# Nanobody variants against a Mucilaginibacter MmcQ/YjbR protein

A phenylalanine at the end of a helix marks this site on the target, an MmcQ/YjbR family DNA-binding protein from Mucilaginibacter. Around it, two helices present a mix of hydrophobic, polar and acidic side chains.

Target sequence: MPKTIITGKKVTDLETARKIVLAQPETEEFDHFGRPAFRIKKKRVFATLWPAENRMMVKLTPIDQSVFNSFDPAIFYPVQNKWGLDGATFVELSKVRLDMLEDVIHTAWETANTKPTKNKKL

Starting nanobody: QLQLVESGGGLVQAGGSLRLSCTASGSTDAMGWFRQGPGKEREFVASINVGIGETYYVDSVKGRFTISRDNAKNTLYLQMNSLKSEDTAVYYCAAIVWGSRFHSLHWGKGTRVTVSS

Folding the sequences together gives this model.
């Protein structure tokens, strides 16, 4: 069996992930260089879909990234570049349980939403 | 409420060893160690998934640190060998409990490790 989801519904698929992201408050979808991306209205992006790899990327703090990674690094792992050092995290949609997907998406949304008004730090 | 009690920190010369312990007051789904050096952000060190027993390490400690857990005592250990000055930090035990919808993250108070040259 290939390790990627062929087409059938297993634990989670791209459409399920998209629906969960869009269910977050004040969230809108837009195209980001050919990938579906999601942001809180007039705030920063917190998630993108990677359809070719059947993955999602979420933006977490480095501590939250370590929390999810420590649970199962086959499911939650850093992006392999400088974004990963800042908390950008891939989610393997073929392996993630629905409840964990909801949790990581909400965590990313809270990170993007919890930032106070602009210029809180200098 | 889940409580984490740490011990085992101290002053040690470079090349030396220490063992940290952390006892959890209840069930956990994963446990790990994080550290915060002077003027730095808290960073991941090592973790263990309680259910499957798999362990994970930051690259800088691989081969020197060993995480382990006594399931009967709900106690997490970090064996730290070949210590270096850059290992100087407050070490925090962390536990993850996955609830019905969201996880909860619990921290210990920390134990200080100082590695002298």
């Amino acid at each position: 069996m290939p390790k990627t989801i062929i087409t059938g519904k297993k634990v989670t698929d791209l459409e399920t992930a998209r629906k969960i992201v869009l269910a977050q408050p004040e969230t809108e979808e837009f195209d980001h260089f050919g990938r579906p991306a999601f942001r809180i209205k007039k705030k920063r992006v917190f998630a993108t879909l990677w359809p070719a790899e059947n993955r999602m990327m979420v933006k977490l703090t480095p501590i939250d990234q370590s929390v999810f990674n420590s649970f199962d690094p086959a499911i939650f792992y850093p992006v392999q570049n400088k974004w990963g050092l800042d908390g950008a995290t891939f989610v393997e949609l073929s392996k993630v349980r629905l409840d964990m997907l909801e949790d990581v998406i909400h965590t990313a949304w809270e990170t993007a939403n919890t930032k106070p008004t602009k210029n809180k730090k200098l | 409420q889940l409580q984490l009690v740490e011990s085992g920190g101290g002053l040690v010369q470079a090349g030396g060893s220490l063992r940290l312990s952390c006892t959890a007051s209840g069930s956990t789904d994963a446990m790990g160690w994080f550290r915060q050096g002077p003027g730095k952000e808290r960073e991941f060190v090592a973790s263990i998934n309680v259910g499957i027993g798999e362990t994970y390490y930051v690259d800088s400690v691989k081969g020197r640190f060993t995480i382990s857990r006594d399931n009967a005592k709900n106690t997490l250990y970090l064996q730290m060998n070949s210590l270096k000055s850059e290992d100087t930090a407050v070490y925090y035990c962390a536990a993850i409990v996955w609830g019905s919808r969201f996880h909860s993250l619990h921290w210990g108070k920390g134990t200080r490790v100082t590695v002298s040259s």

All structures and outcomes here are computed predictions, and none has been checked by experiment. Each step makes a change to the template, the best design so far. Numbering is sequential along each chain and follows no antibody scheme. Target residues are marked as such, and all others belong to the nanobody.

1. Problem: I96, in the CDR3 loop, rests against target V67. What does I96R do? Solution: Predicted binding is reduced, and the arginine variant has no reliable pose. A long, charged side chain probably suits this hydrophobic spot poorly.

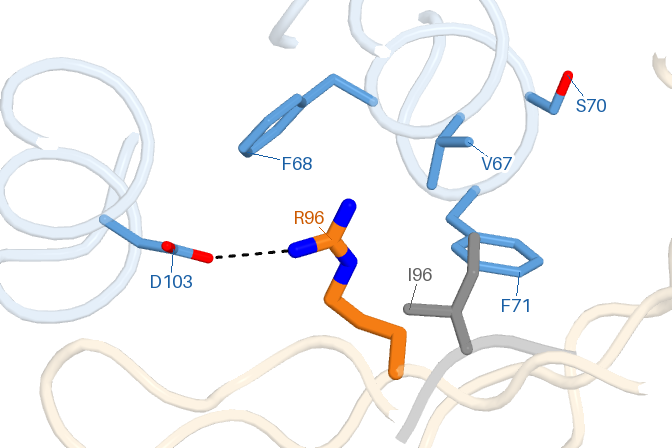
I96R near target V67, F68 and F71, with the old side chain gray, the new one orange and target residues blue. In every panel, a dashed line is a polar contact in that particular model; some don't hold up in repeat predictions, and the text doesn't count them.

2. Problem: L105, later in CDR3, also touches target V67. How does L105M fare? Solution: It reduces predicted binding and leaves the nanobody's placement uncertain. Methionine is hydrophobic too, so leucine's branched shape may matter.

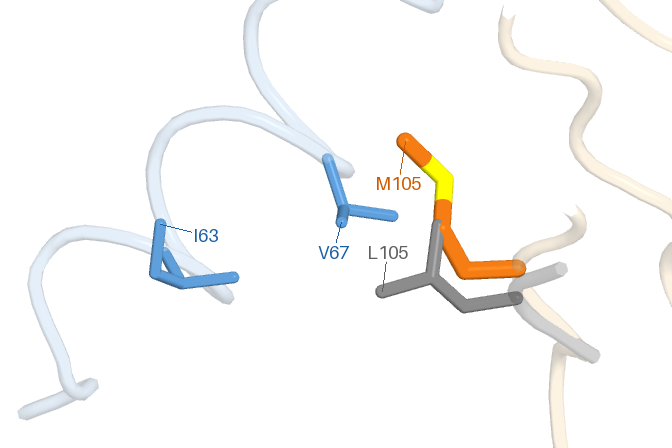
L105M beside target I63 and V67.

3. Problem: D29, in CDR1, only grazes target F71. What follows from D29Y? Solution: Predicted binding is reduced. No dependable pose emerges, and the faint original contact does not explain the loss.

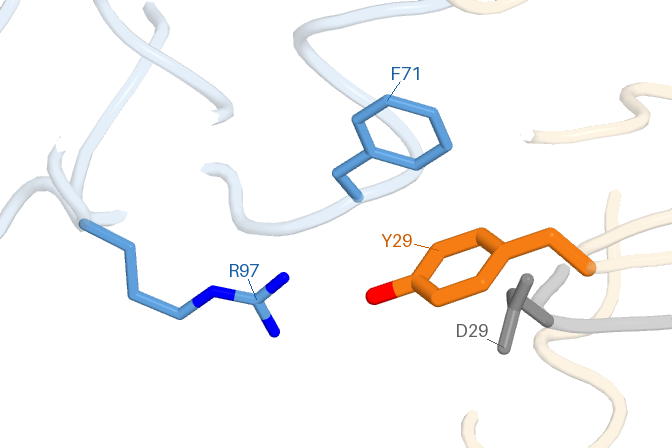
D29Y with target F71 and R97.

4. Problem: N49, in CDR2, hydrogen-bonds to the backbone of target F71. What is the effect of N49G? Solution: The change reduces predicted binding, and the pose is uncertain. Glycine has no side chain to make that bond, which is the likely cost.

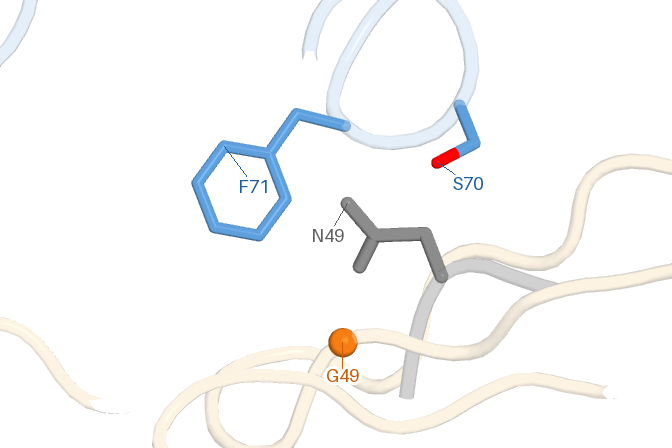
N49G beside target S70 and F71.

5. Problem: S100, in CDR3, has no lasting contact with the target. What happens with S100P? Solution: Predicted binding is greatly improved, and this becomes the template. Proline merely brushes target D99, but R101 gains packing and a salt bridge with target E102, and S47 gains a hydrogen bond to target S70. Meanwhile, W98 loses its hydrogen bond to target D103, and F102 its packing against target D103 and H106. The benefit is probably indirect, through how the loop sits.

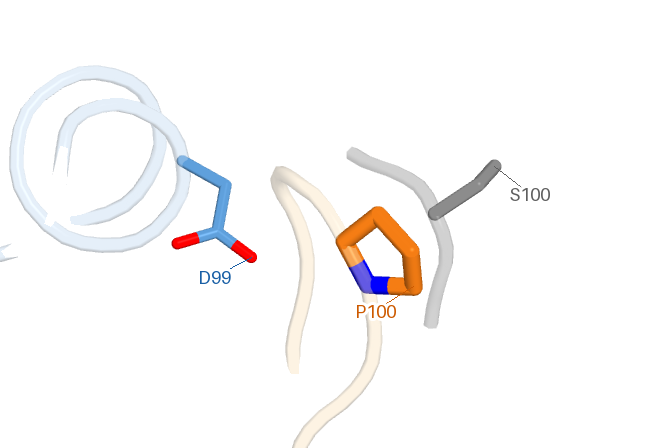
S100P near target D99.

6. Problem: In the new template, L105 still lies against target V67. What does L105Y do? Solution: Predicted binding is sharply reduced, with no trustworthy pose. Together with the methionine result, this suggests a space fitted to leucine.

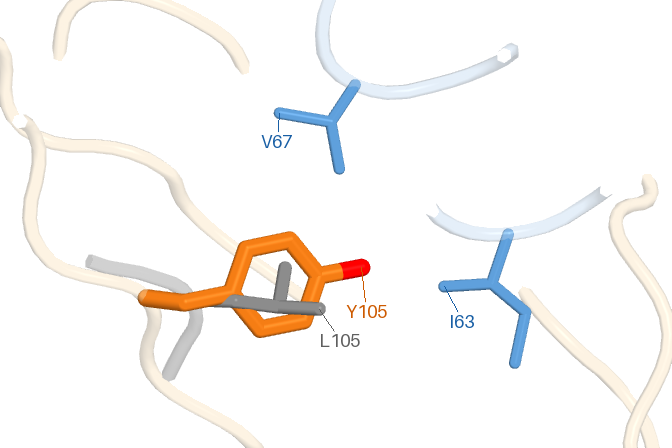
L105Y laid onto the earlier design's pose, with target I63 and V67.

7. Problem: H103, in CDR3, sits against target V67, F68 and D103, and hydrogen-bonds to that aspartate through both backbone and side chain. How does H103K fare? Solution: It greatly reduces predicted binding, and its contacts cannot be assigned reliably. Lysine could complement the acid's charge, but probably cannot reproduce the ring's packing and bonding geometry.

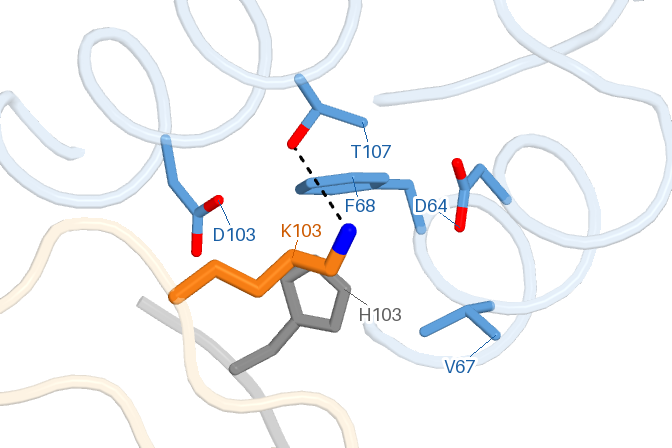
H103K among target V67, F68 and D103.

8. Problem: N49 now hydrogen-bonds to the backbone of target S70 and F71. What comes of N49Q? Solution: Predicted binding is much reduced, and the placement is unclear. Glutamine keeps the amide, but its extra carbon may put that group out of register with the backbone.

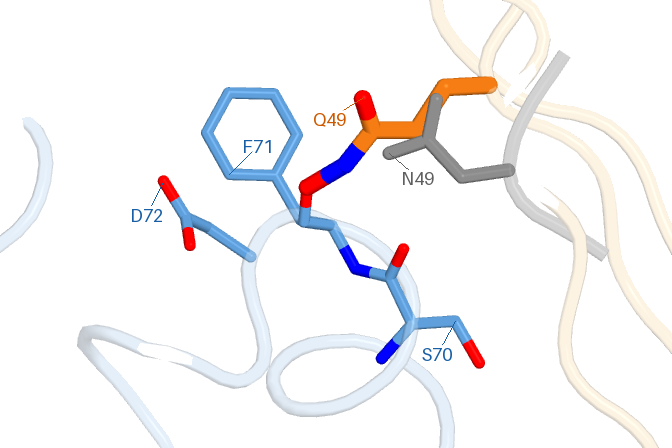
N49Q near target S70, F71 and D72.

9. Problem: H103 links target V67 and F68 with target D103. What about H103R? Solution: Predicted binding is strongly reduced, without a dependable pose. As with lysine, a long cation seems a poor substitute for a compact ring.

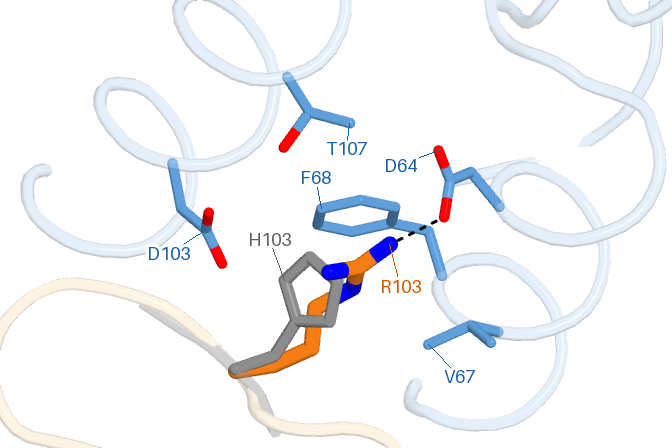
H103R among target V67, F68 and D103.

10. Problem: N49 holds the backbone of target S70 and F71. What does N49W bring? Solution: The change greatly reduces predicted binding. Tryptophan lies against both residues but keeps only the bond to target S70, and the nanobody shifts. F102 regains its packing against target D103 and H106, while S47 loses its bond to target S70 and R101 its contacts with target E102. The bulky ring probably forces this rearrangement.

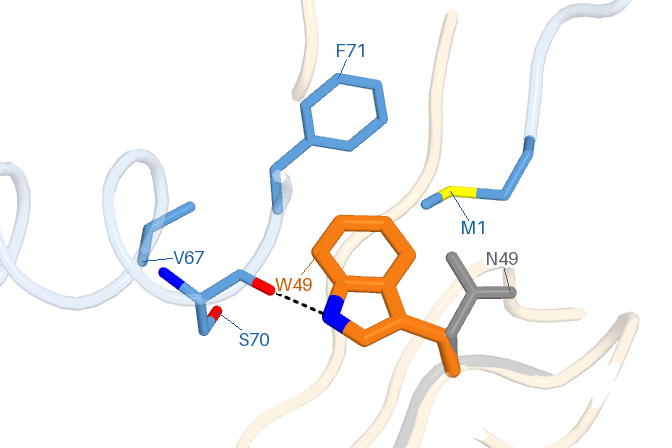
N49W near target S70 and F71, with the old binder laid onto the new pose.

11. Problem: F102, in CDR3, makes only glancing contact with target D103. How does F102R compare? Solution: Predicted binding is improved, and the change joins S100P in the template. Arginine lies against target H106 and hydrogen-bonds to it. Its long stem and polar tip likely suit this polar edge of the site.

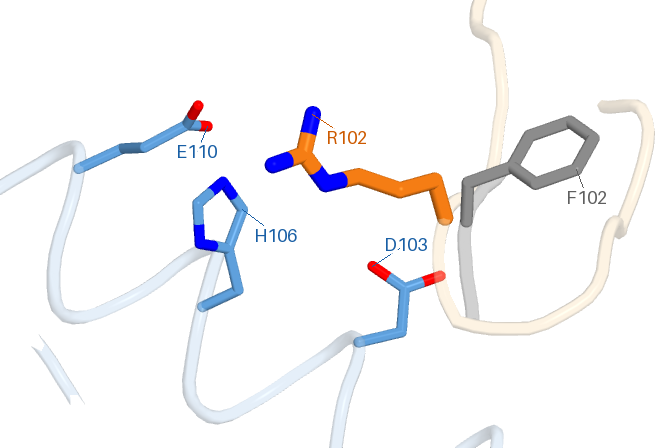
F102R with target D103, H106 and E110.

12. Problem: I96 still contacts target V67. What results from I96Q? Solution: Predicted binding is greatly reduced, and no reliable pose is found. Glutamine is neutral, so the trouble here may be lost hydrophobic fit as much as added charge.

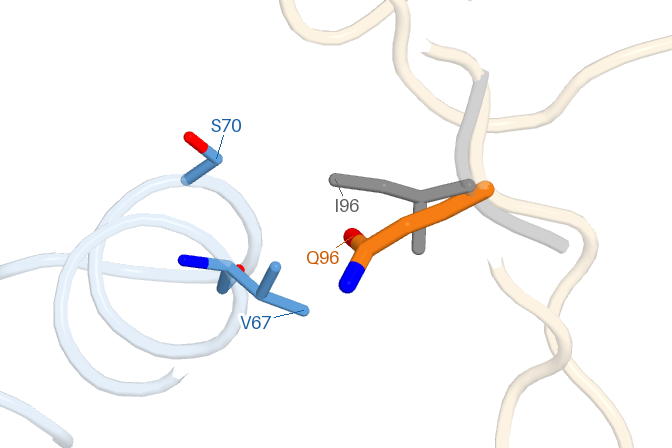
I96Q laid onto the earlier design's pose, with target V67 and S70.

13. Problem: I96K replaces the same isoleucine next to target V67. What is its effect? Solution: It sharply reduces predicted binding. In a shifted pose, lysine meets target F68 and F71 and forms a salt bridge with target D103. A30 and F34 gain contacts with target F71 and V67 respectively, and F44 slides from target S66 to S70. S47 loses its bond to target S70, and W98 leaves target V67. The salt bridge apparently cannot repay the disturbed fit.

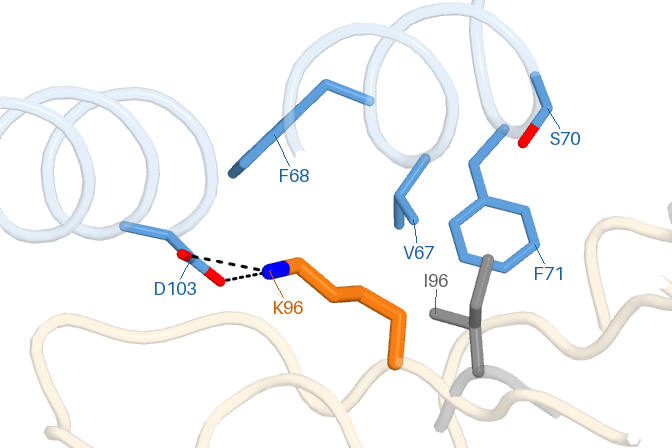
I96K among target V67, F68, F71 and D103.

14. Problem: R102 leans on target H106 and hydrogen-bonds to it. What does R102L do? Solution: Predicted binding is reduced. Leucine only skims target D103, and W98 loses touch with target V67. Like phenylalanine, leucine lacks a polar tip for target H106, which may explain the result.

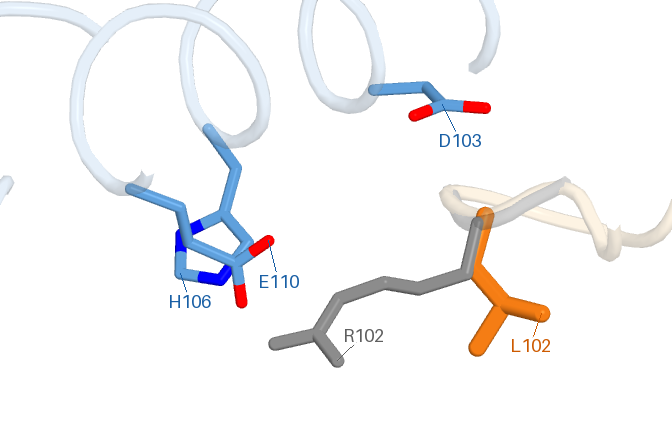
R102L with target D103, H106 and E110.

15. Problem: W98, in CDR3, covers target V67, F71 and M100. How does W98Y fare? Solution: Predicted binding is much reduced, with the pose left in doubt. The smaller ring probably cannot span this hydrophobic patch in the same way.

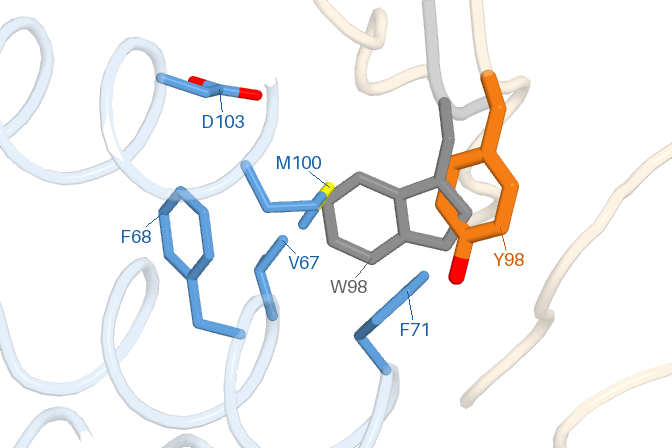
W98Y laid onto the earlier design's pose, with target V67, F71 and M100.

16. Problem: P100 just brushes target D99. What follows from P100H? Solution: The change improves predicted binding and is carried forward with R102. Histidine touches target D99 just as lightly, so the contacts do not explain the gain. Proline's rigidity appears not to be required.

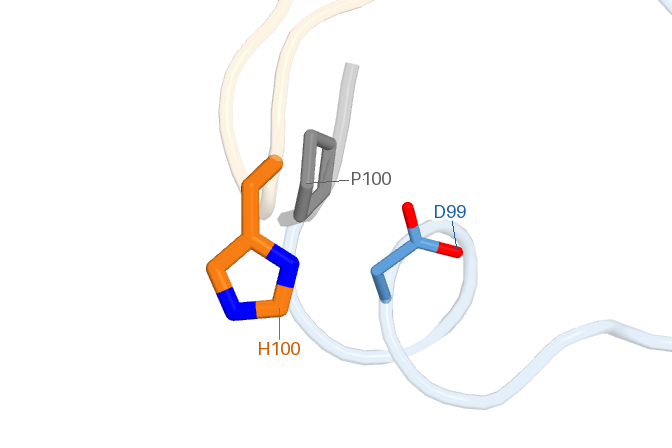
P100H near target D99.

17. Problem: With H100 in the template, W98 still covers target V67, F71 and M100. What does W98Y do in this setting? Solution: Again, predicted binding is greatly reduced. The nanobody shifts, and tyrosine contacts target F68, M100 and D103 while hydrogen-bonding to target D72. A30, F34 and F44 alter their contacts as in step 13, and both S47 and N49 lose their bonds to target S70. Tryptophan may help hold the whole interface in register.

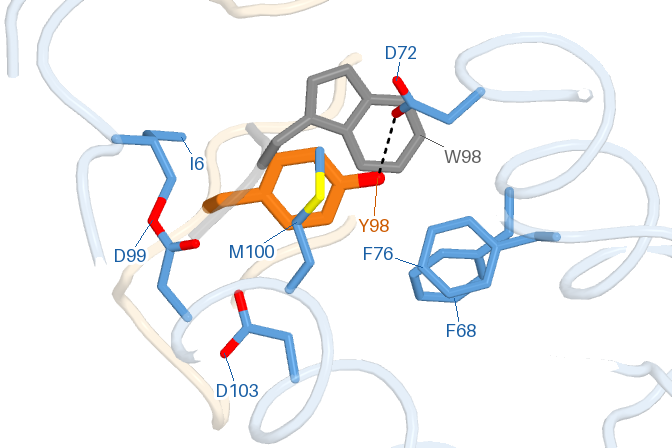
W98Y near target F68, D72, M100 and D103, with the old binder laid onto the new pose.

18. Problem: N49 remains bonded to the backbone of target S70 and F71. What happens with N49H? Solution: Predicted binding is strongly reduced. Histidine makes neither bond and scarcely reaches target F71. S47 also loses its bond to target S70, and W98 its contact with target V67. All the variants at this position point to a need for asparagine's short amide.

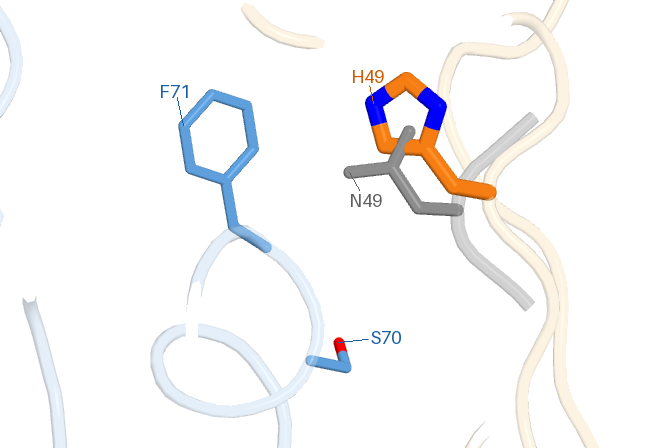
N49H beside target S70 and F71.

The best design of the series is the template from step 16, which differs from the start by S100H+F102R. Its predicted binding is greatly improved over the start, and its interface is modelled with confidence.

Final nanobody: QLQLVESGGGLVQAGGSLRLSCTASGSTDAMGWFRQGPGKEREFVASINVGIGETYYVDSVKGRFTISRDNAKNTLYLQMNSLKSEDTAVYYCAAIVWGHRRHSLHWGKGTRVTVSS

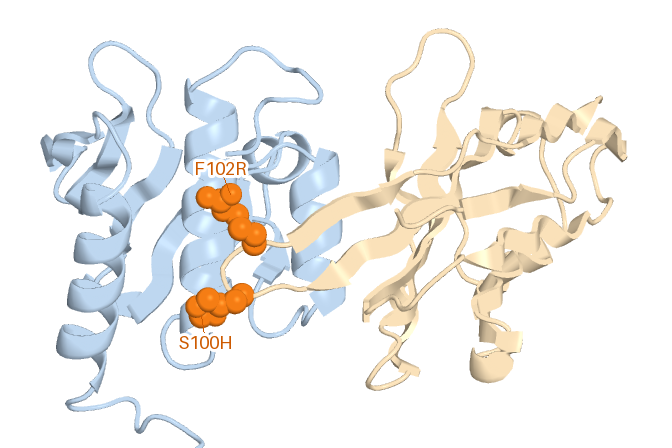
The final complex, with the target pale blue, the nanobody pale orange and the side chains of S100H+F102R as orange spheres.

The predictions favor a close hydrophobic fit around target V67: branched side chains at I96 and L105, and the broad ring of W98 reaching to target F71 and M100. They also favor compact polar partners, with N49 bonding to the backbone of target S70 and F71, and H103 combining packing with bonds to target D103. F34, R42, F44, S47, Y56 and W107 add contacts along the target stretch from I63 to P73, though none was varied.

At the edge of the site, arginine is preferred at position 102, facing target H106, while R101 pairs with target E102. Position 100 ranks histidine above proline and proline above serine, despite little direct contact. The predictions argue against polar or charged residues at 96, long cations at 103, methionine at 105, tyrosine at 29, 98 or 105, and resizing the side chain at 49. Even a new salt bridge or hydrogen bond comes with reduced predicted binding in the variants whose pose shifts.